# Fitting a helical minibinder to a Streptomyces HxlR-type protein

How does a small protein grip a helical surface made largely of alanines and branched hydrocarbon side chains, with threonines, lysines and other polar residues among them? Nonpolar groups need a close fit to exclude water, while any polar group that is covered needs a new partner. This is the problem posed by the target, an HTH hxlR-type domain-containing protein from Streptomyces.

The target sequence, which may be a single domain of the protein: MTPLRPRTAHQPDPDPDQLPEPLEALARAFALLGTRGTGLVITALAKGPADLHLIHERVPGLSDGLLTRRLREMTALGLVTRTDHPGAPAPTVYTLAAHGKALLIPLAALTVWAQDHLSAQASEGTLPQTWNGT

The starting binder, 79 residues long: SRERMIERIKELIIMLLAFFEDQEDSEEIIERLKSLKKRIEKAEKNPDDDEEVEEVNREVLELIKIGELYQLKKRLNNQ

Structure prediction before any mutation:
Amino acid sequence: MTPLRPRTAHQPDPDPDQLPEPLEALARAFALLGTRGTGLVITALAKGPADLHLIHERVPGLSDGLLTRRLREMTALGLVTRTDHPGAPAPTVYTLAAHGKALLIPLAALTVWAQDHLSAQASEGTLPQTWNGT
Amino acid sequence: SRERMIERIKELIIMLLAFFEDQEDSEEIIERLKSLKKRIEKAEKNPDDDEEVEEVNREVLELIKIGELYQLKKRLNNQ
């Protein structure tokens, strides 16, 4: 009297709608980095803590709305730490968190690869406003 | 162009310094990066010193690979 059927398969294959772990991790990275301006904000904060004004000086060409939205999203992800200054009005200071600094190595490698393998000729005339910005 | 290569090198050094400042056992690497920064700034002022620009570039590329090894070691140590 053995009521339960044995497992009909060995270890189940991954869900076909779910990427294998290396590809799923890559997709998460592109969801972050494929958003316009994210890489530029990270490199701007690599120079040290900054308020919105100083970030604009480090990376000209980002609108205030875009920059604010990116900083809010990156703070929610734990890549950036936000510090409000007591007293009013006081500028908010943004700092790369350790989690965000860990991203600098792959970004450096990607920058080198892109400069070596992706021609600037793709910007014939006007350079598109991508995560590289201008 | 030479100017674009120098700007790339400067940006990469900034990113590497920011990464390595939080890493254990990185003081020698930080000193190398500070030295490379001085070297590229000097080479920028000397337009005939393209070999120095290329040498600094090669050392920066090697330090990117070292950064990758630091991240792998950190993962294996339960971070």

Nothing here is measured: the structures and all effects on binding are computed predictions. Each round makes substitutions in the best binder so far, called the reference. The starting binder is the first reference, and it meets the target through helices 1 and 3.

## 1. I64R and Q71A

Judge the I64R and Q71A variant: does predicted binding drop? Yes, it drops steeply, and the starting binder remains the reference.

In binder helix 3, I64 rests against target A108 and A109. Arginine keeps those contacts but brings a charge to methyl groups that cannot compensate for it. Binder Q71 hydrogen-bonds to the backbone of target A102 and leans on target I105, and alanine gives up both interactions. Either substitution could be costly, and this round cannot separate them.

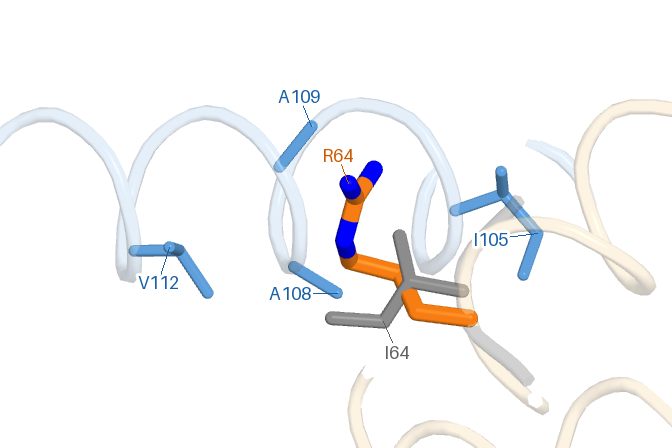
I64R is shown near target I105, A108, A109 and V112, with the old side chain gray, the new one orange and the target residues blue. Each close-up shows one of several predicted models, with close polar atoms joined by dashes; the text goes by what most predictions agree on, which may be fewer bonds.

## 2. M15Y

How should the M15Y variant be ranked in predicted binding? Above the reference, so M15Y is carried forward.

In binder helix 1, M15 lies against target L104, L107 and A108. Tyrosine keeps these contacts, extends to target T43 and A46, and hydrogen-bonds to the threonine. The gain probably comes from a ring that covers more nonpolar surface while delivering its hydroxyl to a polar partner.

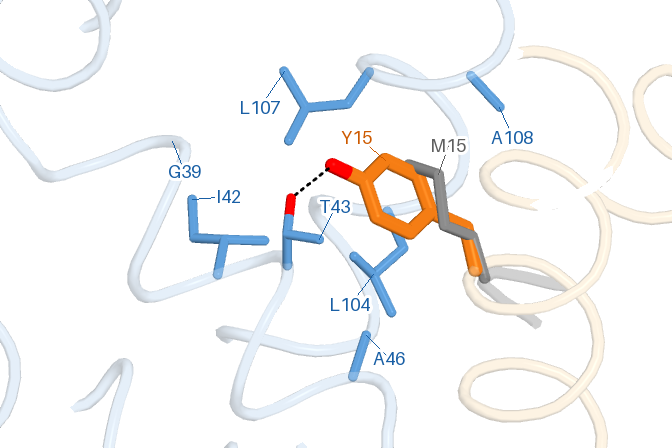
M15Y is shown among target T43, A46, L104, L107 and A108.

## 3. L12F and Q71E

Does pairing L12F with Q71E help or hurt? It hurts predicted binding, and neither substitution is kept.

In binder helix 1, L12 touches target A108 and T111, and phenylalanine adds target V112. Binder E68 also gains contact with target I105. However, binder Y15 loses target A108, and E71 only grazes target A102, without glutamine's backbone hydrogen bond or its packing on target I105. Glutamate lacks the amide's hydrogen-bond donor, which may matter, although the bulkier F12 could also be responsible.

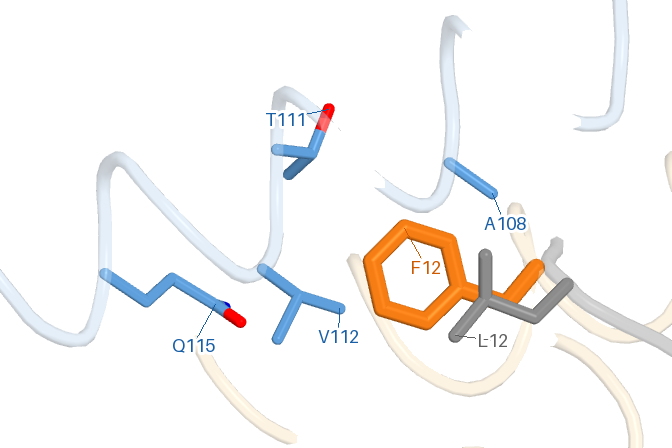
L12F is shown beside target A108, T111, V112 and Q115.

## 4. Y15L

True or false: would the Y15L variant outperform the reference? False, it is predicted to underperform, so Y15 stays.

Leucine still meets target L104 and A108, but no longer reaches target T43, A46 or L107, and it cannot form the hydrogen bond. Hydrophobic character alone appears to be a poor replacement for tyrosine's length and polar tip.

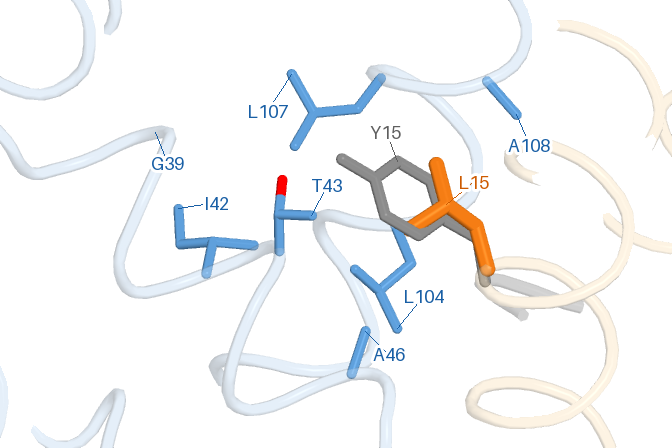
Y15L is shown among target T43, A46, L104, L107 and A108.

## 5. I14V and F19Y

Is I14V with F19Y a good idea or a bad idea for binding? A good idea: predicted affinity rises, and both substitutions enter the reference.

Both helix 1 positions keep their partners. Valine sits against target A46 and K47 as isoleucine does, and tyrosine replaces phenylalanine against target A102 and I105. Binder Y15 loses its packing on target T43 and A108 but keeps its hydrogen bond. These contacts do not explain the gain, and neither substitution can be credited alone.

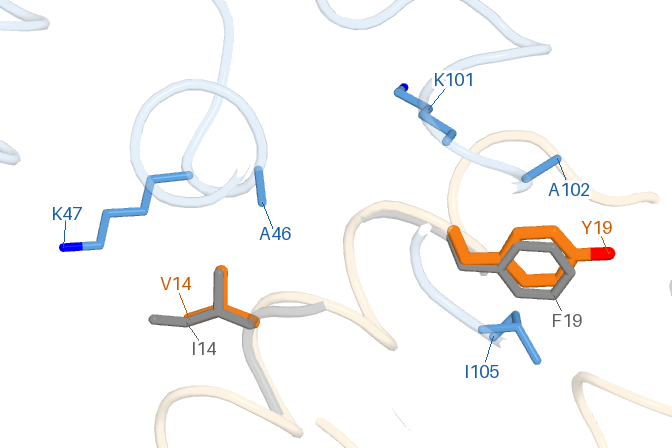
I14V and F19Y are shown with target A46, K47, K101, A102 and I105.

## 6. E11D

Judge the E11D variant: does predicted binding drop? No, it holds about steady, and the reference keeps E11.

In binder helix 1, E11 only brushes target T43, and the shorter aspartate has no lasting contact. The charge is preserved and the contact is marginal, so there is presumably little to lose.

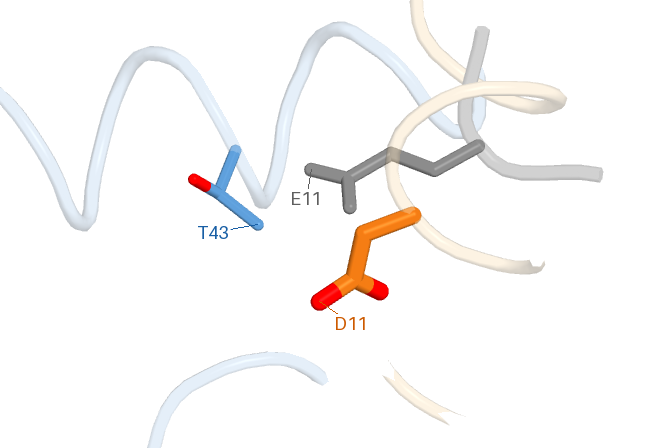
E11D is shown near target T43.

## 7. V14P

Where should the V14P variant rank in predicted binding? Far below the reference, which keeps V14.

Binder V14 lies against target A46 and K47, but the proline variant cannot be placed reliably on the target, so its contacts are unknown. Proline has no backbone NH for helical hydrogen bonding, and distortion of helix 1 is a likely cause.

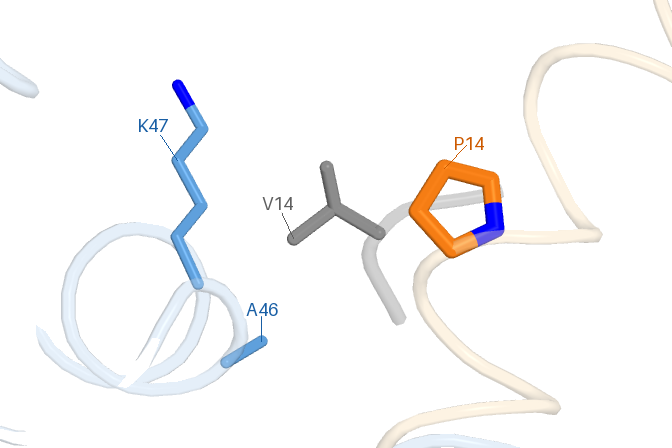
V14P is shown with target A46 and K47.

## 8. A18E

Does A18E help or hurt? It hurts predicted binding badly and is discarded.

In binder helix 1, A18 sets its methyl group against target A46. Glutamate keeps that contact, reaches target K101 and L104, and forms a salt bridge with the lysine. The added contacts do not account for a loss. One inference is that fitting a larger, charged group here, and stripping away its water, costs more than the salt bridge returns.

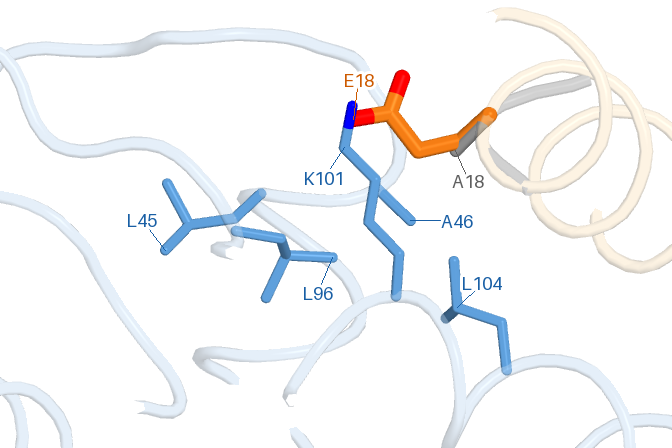
A18E is shown among target L45, A46, L96, K101 and L104.

## 9. A18N

True or false: would the A18N variant outperform the reference? False, it is expected to bind less well, and A18 stays.

Asparagine retains alanine's contact with target A46, hydrogen-bonds to that residue's backbone, and touches target K101 and L104. Since this neutral side chain also loses, charge cannot be the whole explanation at binder position 18. Crowding or burial of polar atoms would fit both rounds.

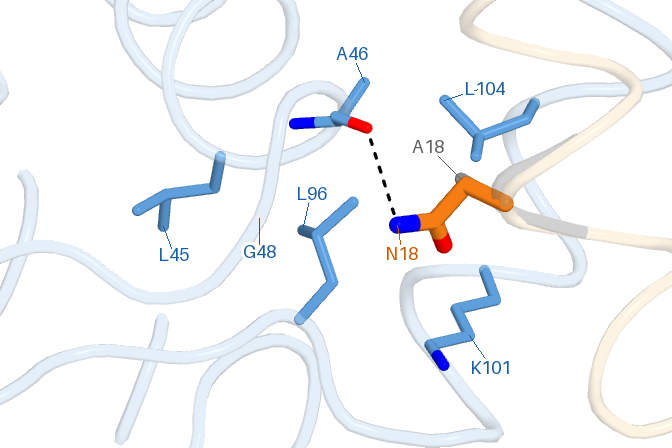
A18N is shown among target L45, A46, G48, K101 and L104.

## 10. E68D

Is E68D a good idea or a bad idea for binding? A bad idea: predicted binding drops, so E68 remains.

In binder helix 3, E68 lightly touches target I105 and A109. Aspartate grazes only the isoleucine, while binder Q71 gains packing against target A102. The substitution draws the same charge closer to the backbone, but these small contact changes leave the loss unexplained.

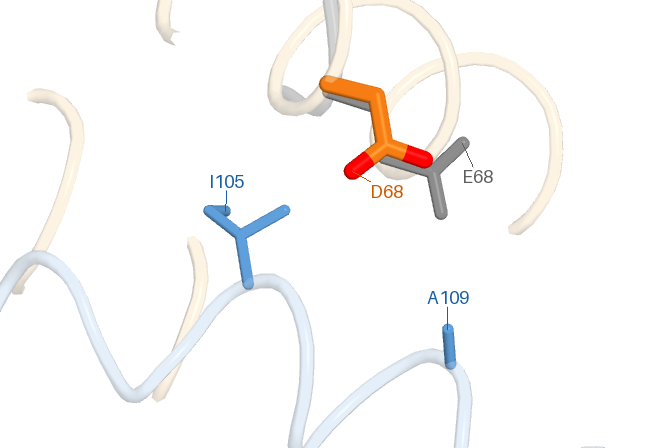
E68D is shown near target I105 and A109.

## 11. L61A

Judge the L61A variant: does predicted binding drop? Yes, it drops sharply, and the reference keeps L61.

From binder helix 3, L61 reaches target V112, whereas alanine makes no sustained contact. The binder also shifts on the target, with binder R8 losing its packing on target Q115 and binder Y19 losing target A102. This suggests that a methyl group at position 61 is too short to help seat this binder.

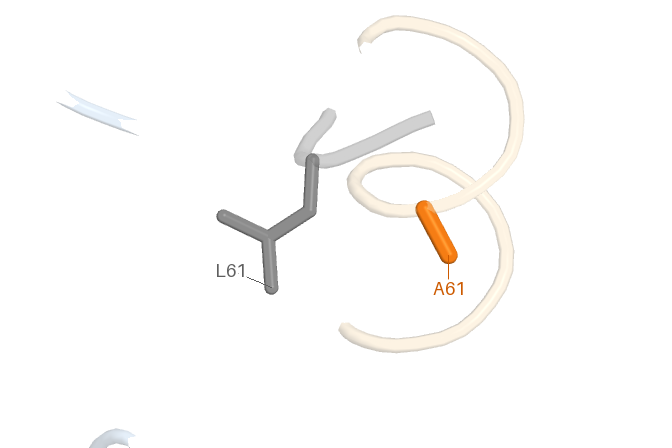
L61A is shown with the old binder laid onto the new pose and no target residue close enough to be drawn.

## 12. Y15N

How should the Y15N variant be ranked in predicted binding? Far below the reference, so Y15 is retained.

Binder Y15 hydrogen-bonds to target T43 and covers target A46, L104 and L107. Asparagine keeps only target L104. It apparently has neither the reach to find the threonine nor the nonpolar surface to suit the leucines.

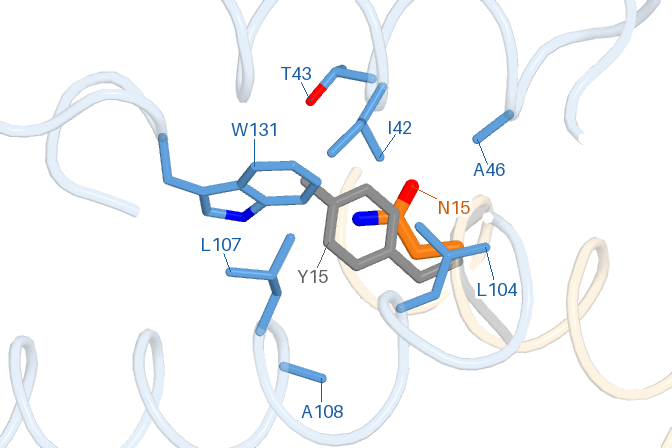
Y15N is shown among target T43, A46, L104, L107 and A108.

## 13. M5Q

Does M5Q help or hurt? Neither: predicted binding is about the same, and the reference keeps M5.

Near the start of binder helix 1, M5 skims target Q115, and glutamine makes no persistent contact. The position seems peripheral enough that exchanging a thioether for an amide matters little.

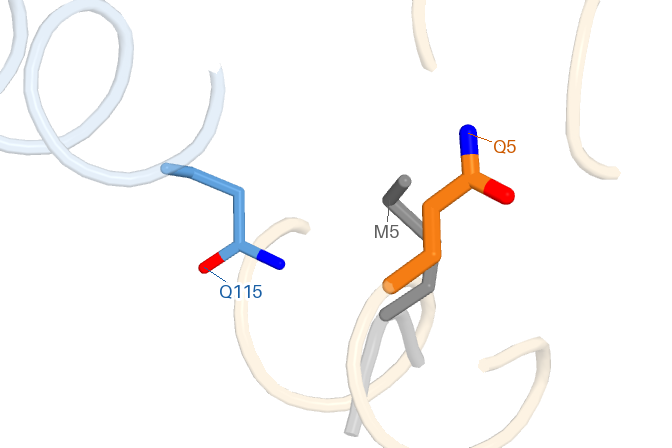
M5Q is shown near target Q115.

## 14. A18V and L61Q

True or false: would the variant with A18V and L61Q outperform the reference? False, it is predicted to underperform, and both are dropped.

At binder position 18, valine trades target A46 for target K101 and L104, and nearby binder V14 loses target K47. Glutamine at position 61 still lies against target V112, though it is more polar than leucine. Crowding by the branched valine would agree with rounds 8 and 9, but either substitution could cause the loss.

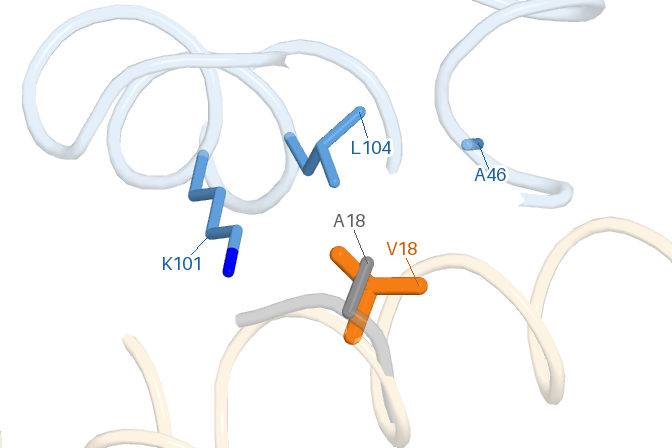
A18V is shown with target A46, K101 and L104.

## 15. Y15L and Y19F

Is Y15L with Y19F a good idea or a bad idea for binding? A bad idea: predicted binding falls a long way, and both tyrosines stay.

Binder L15 touches target L104 and A108, giving up target A46, L107 and the hydrogen bond to T43. Binder F19 keeps target I105 but exchanges A102 for L104, and binder L12 gains target V112. The loss exceeds that of Y15L alone in round 4, hinting that the Y19 hydroxyl is useful, although the rounds have different references.

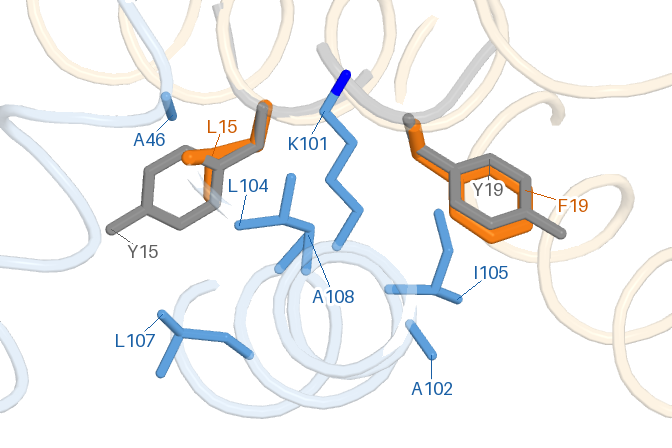
Y15L and Y19F are shown with target A46, A102, L104, I105, L107 and A108.

## 16. E11L

Judge the E11L variant: does predicted binding drop? No, it climbs, and E11L joins the reference.

Binder E11 grazes target T43, and leucine makes only light contact with target T43 and T111. More changes elsewhere: binder R8 gains packing on target V112 and a salt bridge to target D116, binder Y15 regains packing on target T43, and binder L12 loses target T111. Since aspartate makes little difference here, the benefit may come from replacing an acid with a nonpolar group, perhaps freeing R8, a helical turn away, to engage the target.

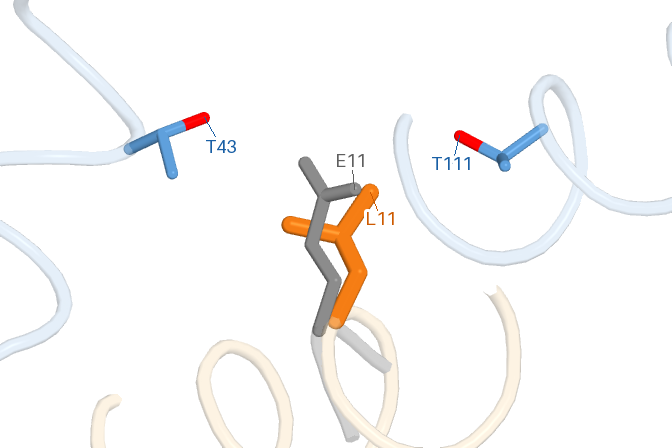
E11L is shown near target T43 and T111.

## 17. Y19A

Where should the Y19A variant rank in predicted binding? Below the reference, which keeps Y19.

The ring of binder Y19 spans target A102 and I105, while alanine reaches only the isoleucine. Removing the ring probably leaves part of this nonpolar patch uncovered.

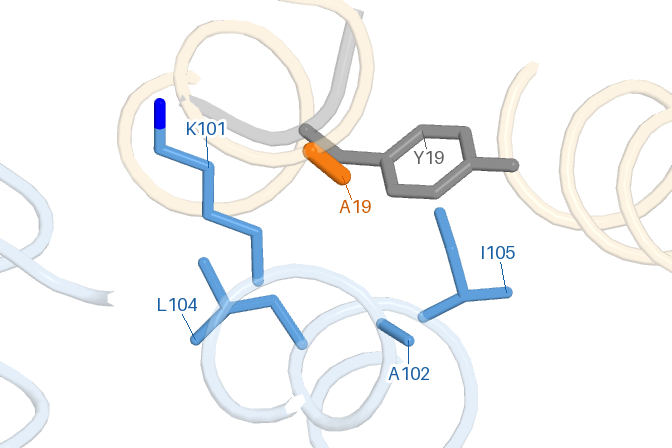
Y19A is shown with target K101, A102, L104 and I105.

## 18. L61N and E68A

Does pairing L61N with E68A help or hurt? Neither: predicted binding is roughly level, and the reference is unchanged.

Leucine's packing on target V112 dwindles to a light touch with asparagine. Binder A68 brushes target I105, without glutamate's faint contact with target A109. Given the losses with L61A and E68D, the contacts do not explain the tie. Removing the acid might offset a cost at position 61, or asparagine might simply be tolerated in this reference.

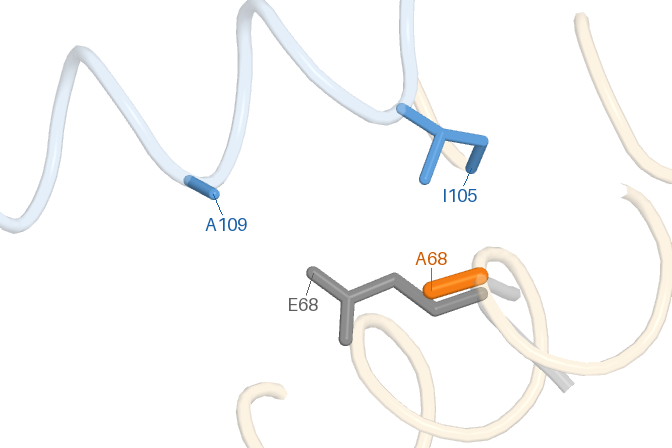
E68A is shown near target I105 and A109.

## 19. G67V

True or false: would the G67V variant outperform the reference? False, it is predicted to underperform by a wide margin, so G67 stays.

In binder helix 3, G67 scarcely meets target I105. Valine presses against that residue, but binder Q71 loses its hydrogen bond to the backbone of target A102. The added bulk plausibly prevents the close approach that glycine allows.

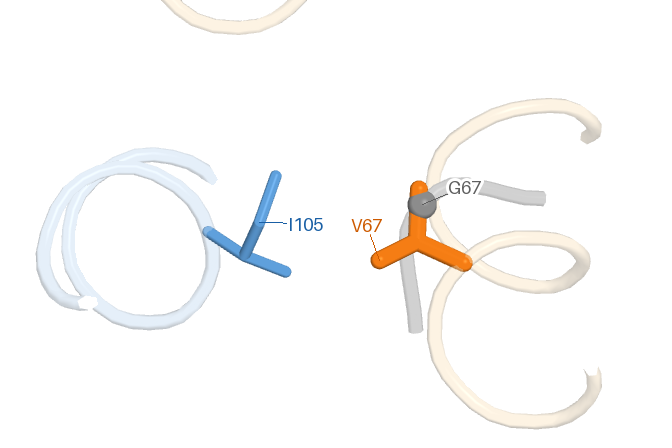
G67V is shown beside target I105.

## What this target wants from a binder

The best design overall comes from round 16. It carries E11L, I14V, M15Y and F19Y, and is predicted to bind far better than the starting binder, with a confidently modelled interface.

Its sequence: SRERMIERIKLLIVYLLAYFEDQEDSEEIIERLKSLKKRIEKAEKNPDDDEEVEEVNREVLELIKIGELYQLKKRLNNQ

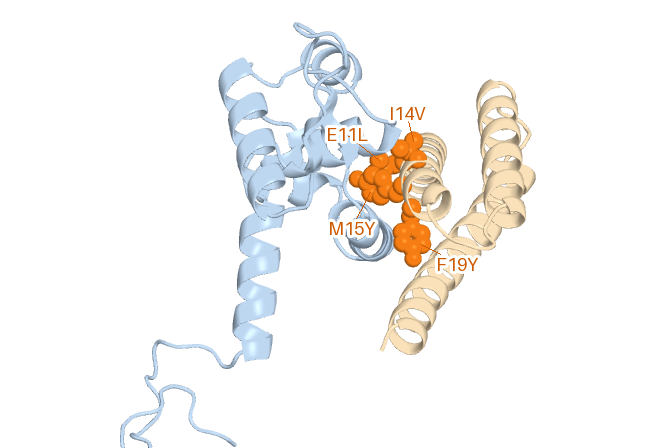
The whole final complex is shown with the target pale blue, the binder pale orange and the side chains that differ from the start as orange spheres.

On binder helix 1, the predictions favor tyrosine at position 15, where it covers the patch around target L104 and L107 and hydrogen-bonds to target T43. Methionine, leucine and asparagine all rank lower. They also favor an aromatic ring at position 19 over target A102 and I105, a small alanine at position 18, and leucine over glutamate at position 11. Binder L12 and V14 supply aliphatic packing. Polar contacts flank this core: binder R4, through its backbone, and R8 hydrogen-bond to target Q115, while binder R8 and D22 form salt bridges with target D116 and K101, respectively. No round tests these flanking residues directly.

On binder helix 3, the predictions favor glycine at position 67 and more reach than alanine offers at position 61, opposite target V112, though leucine is not the only residue tolerated there. They also support keeping the nonpolar I64 against target A108 and A109 and the Q71 amide at the backbone of target A102, although these binder positions are changed only in paired substitutions.

The predictions argue against proline at binder position 14, added bulk at positions 18 and 67, aspartate at position 68, and cutting back either tyrosine. They also warn against valuing a new contact for its own sake: where the binder already lies close to this target, a small side chain can outrank a larger one that adds packing, a hydrogen bond or a salt bridge.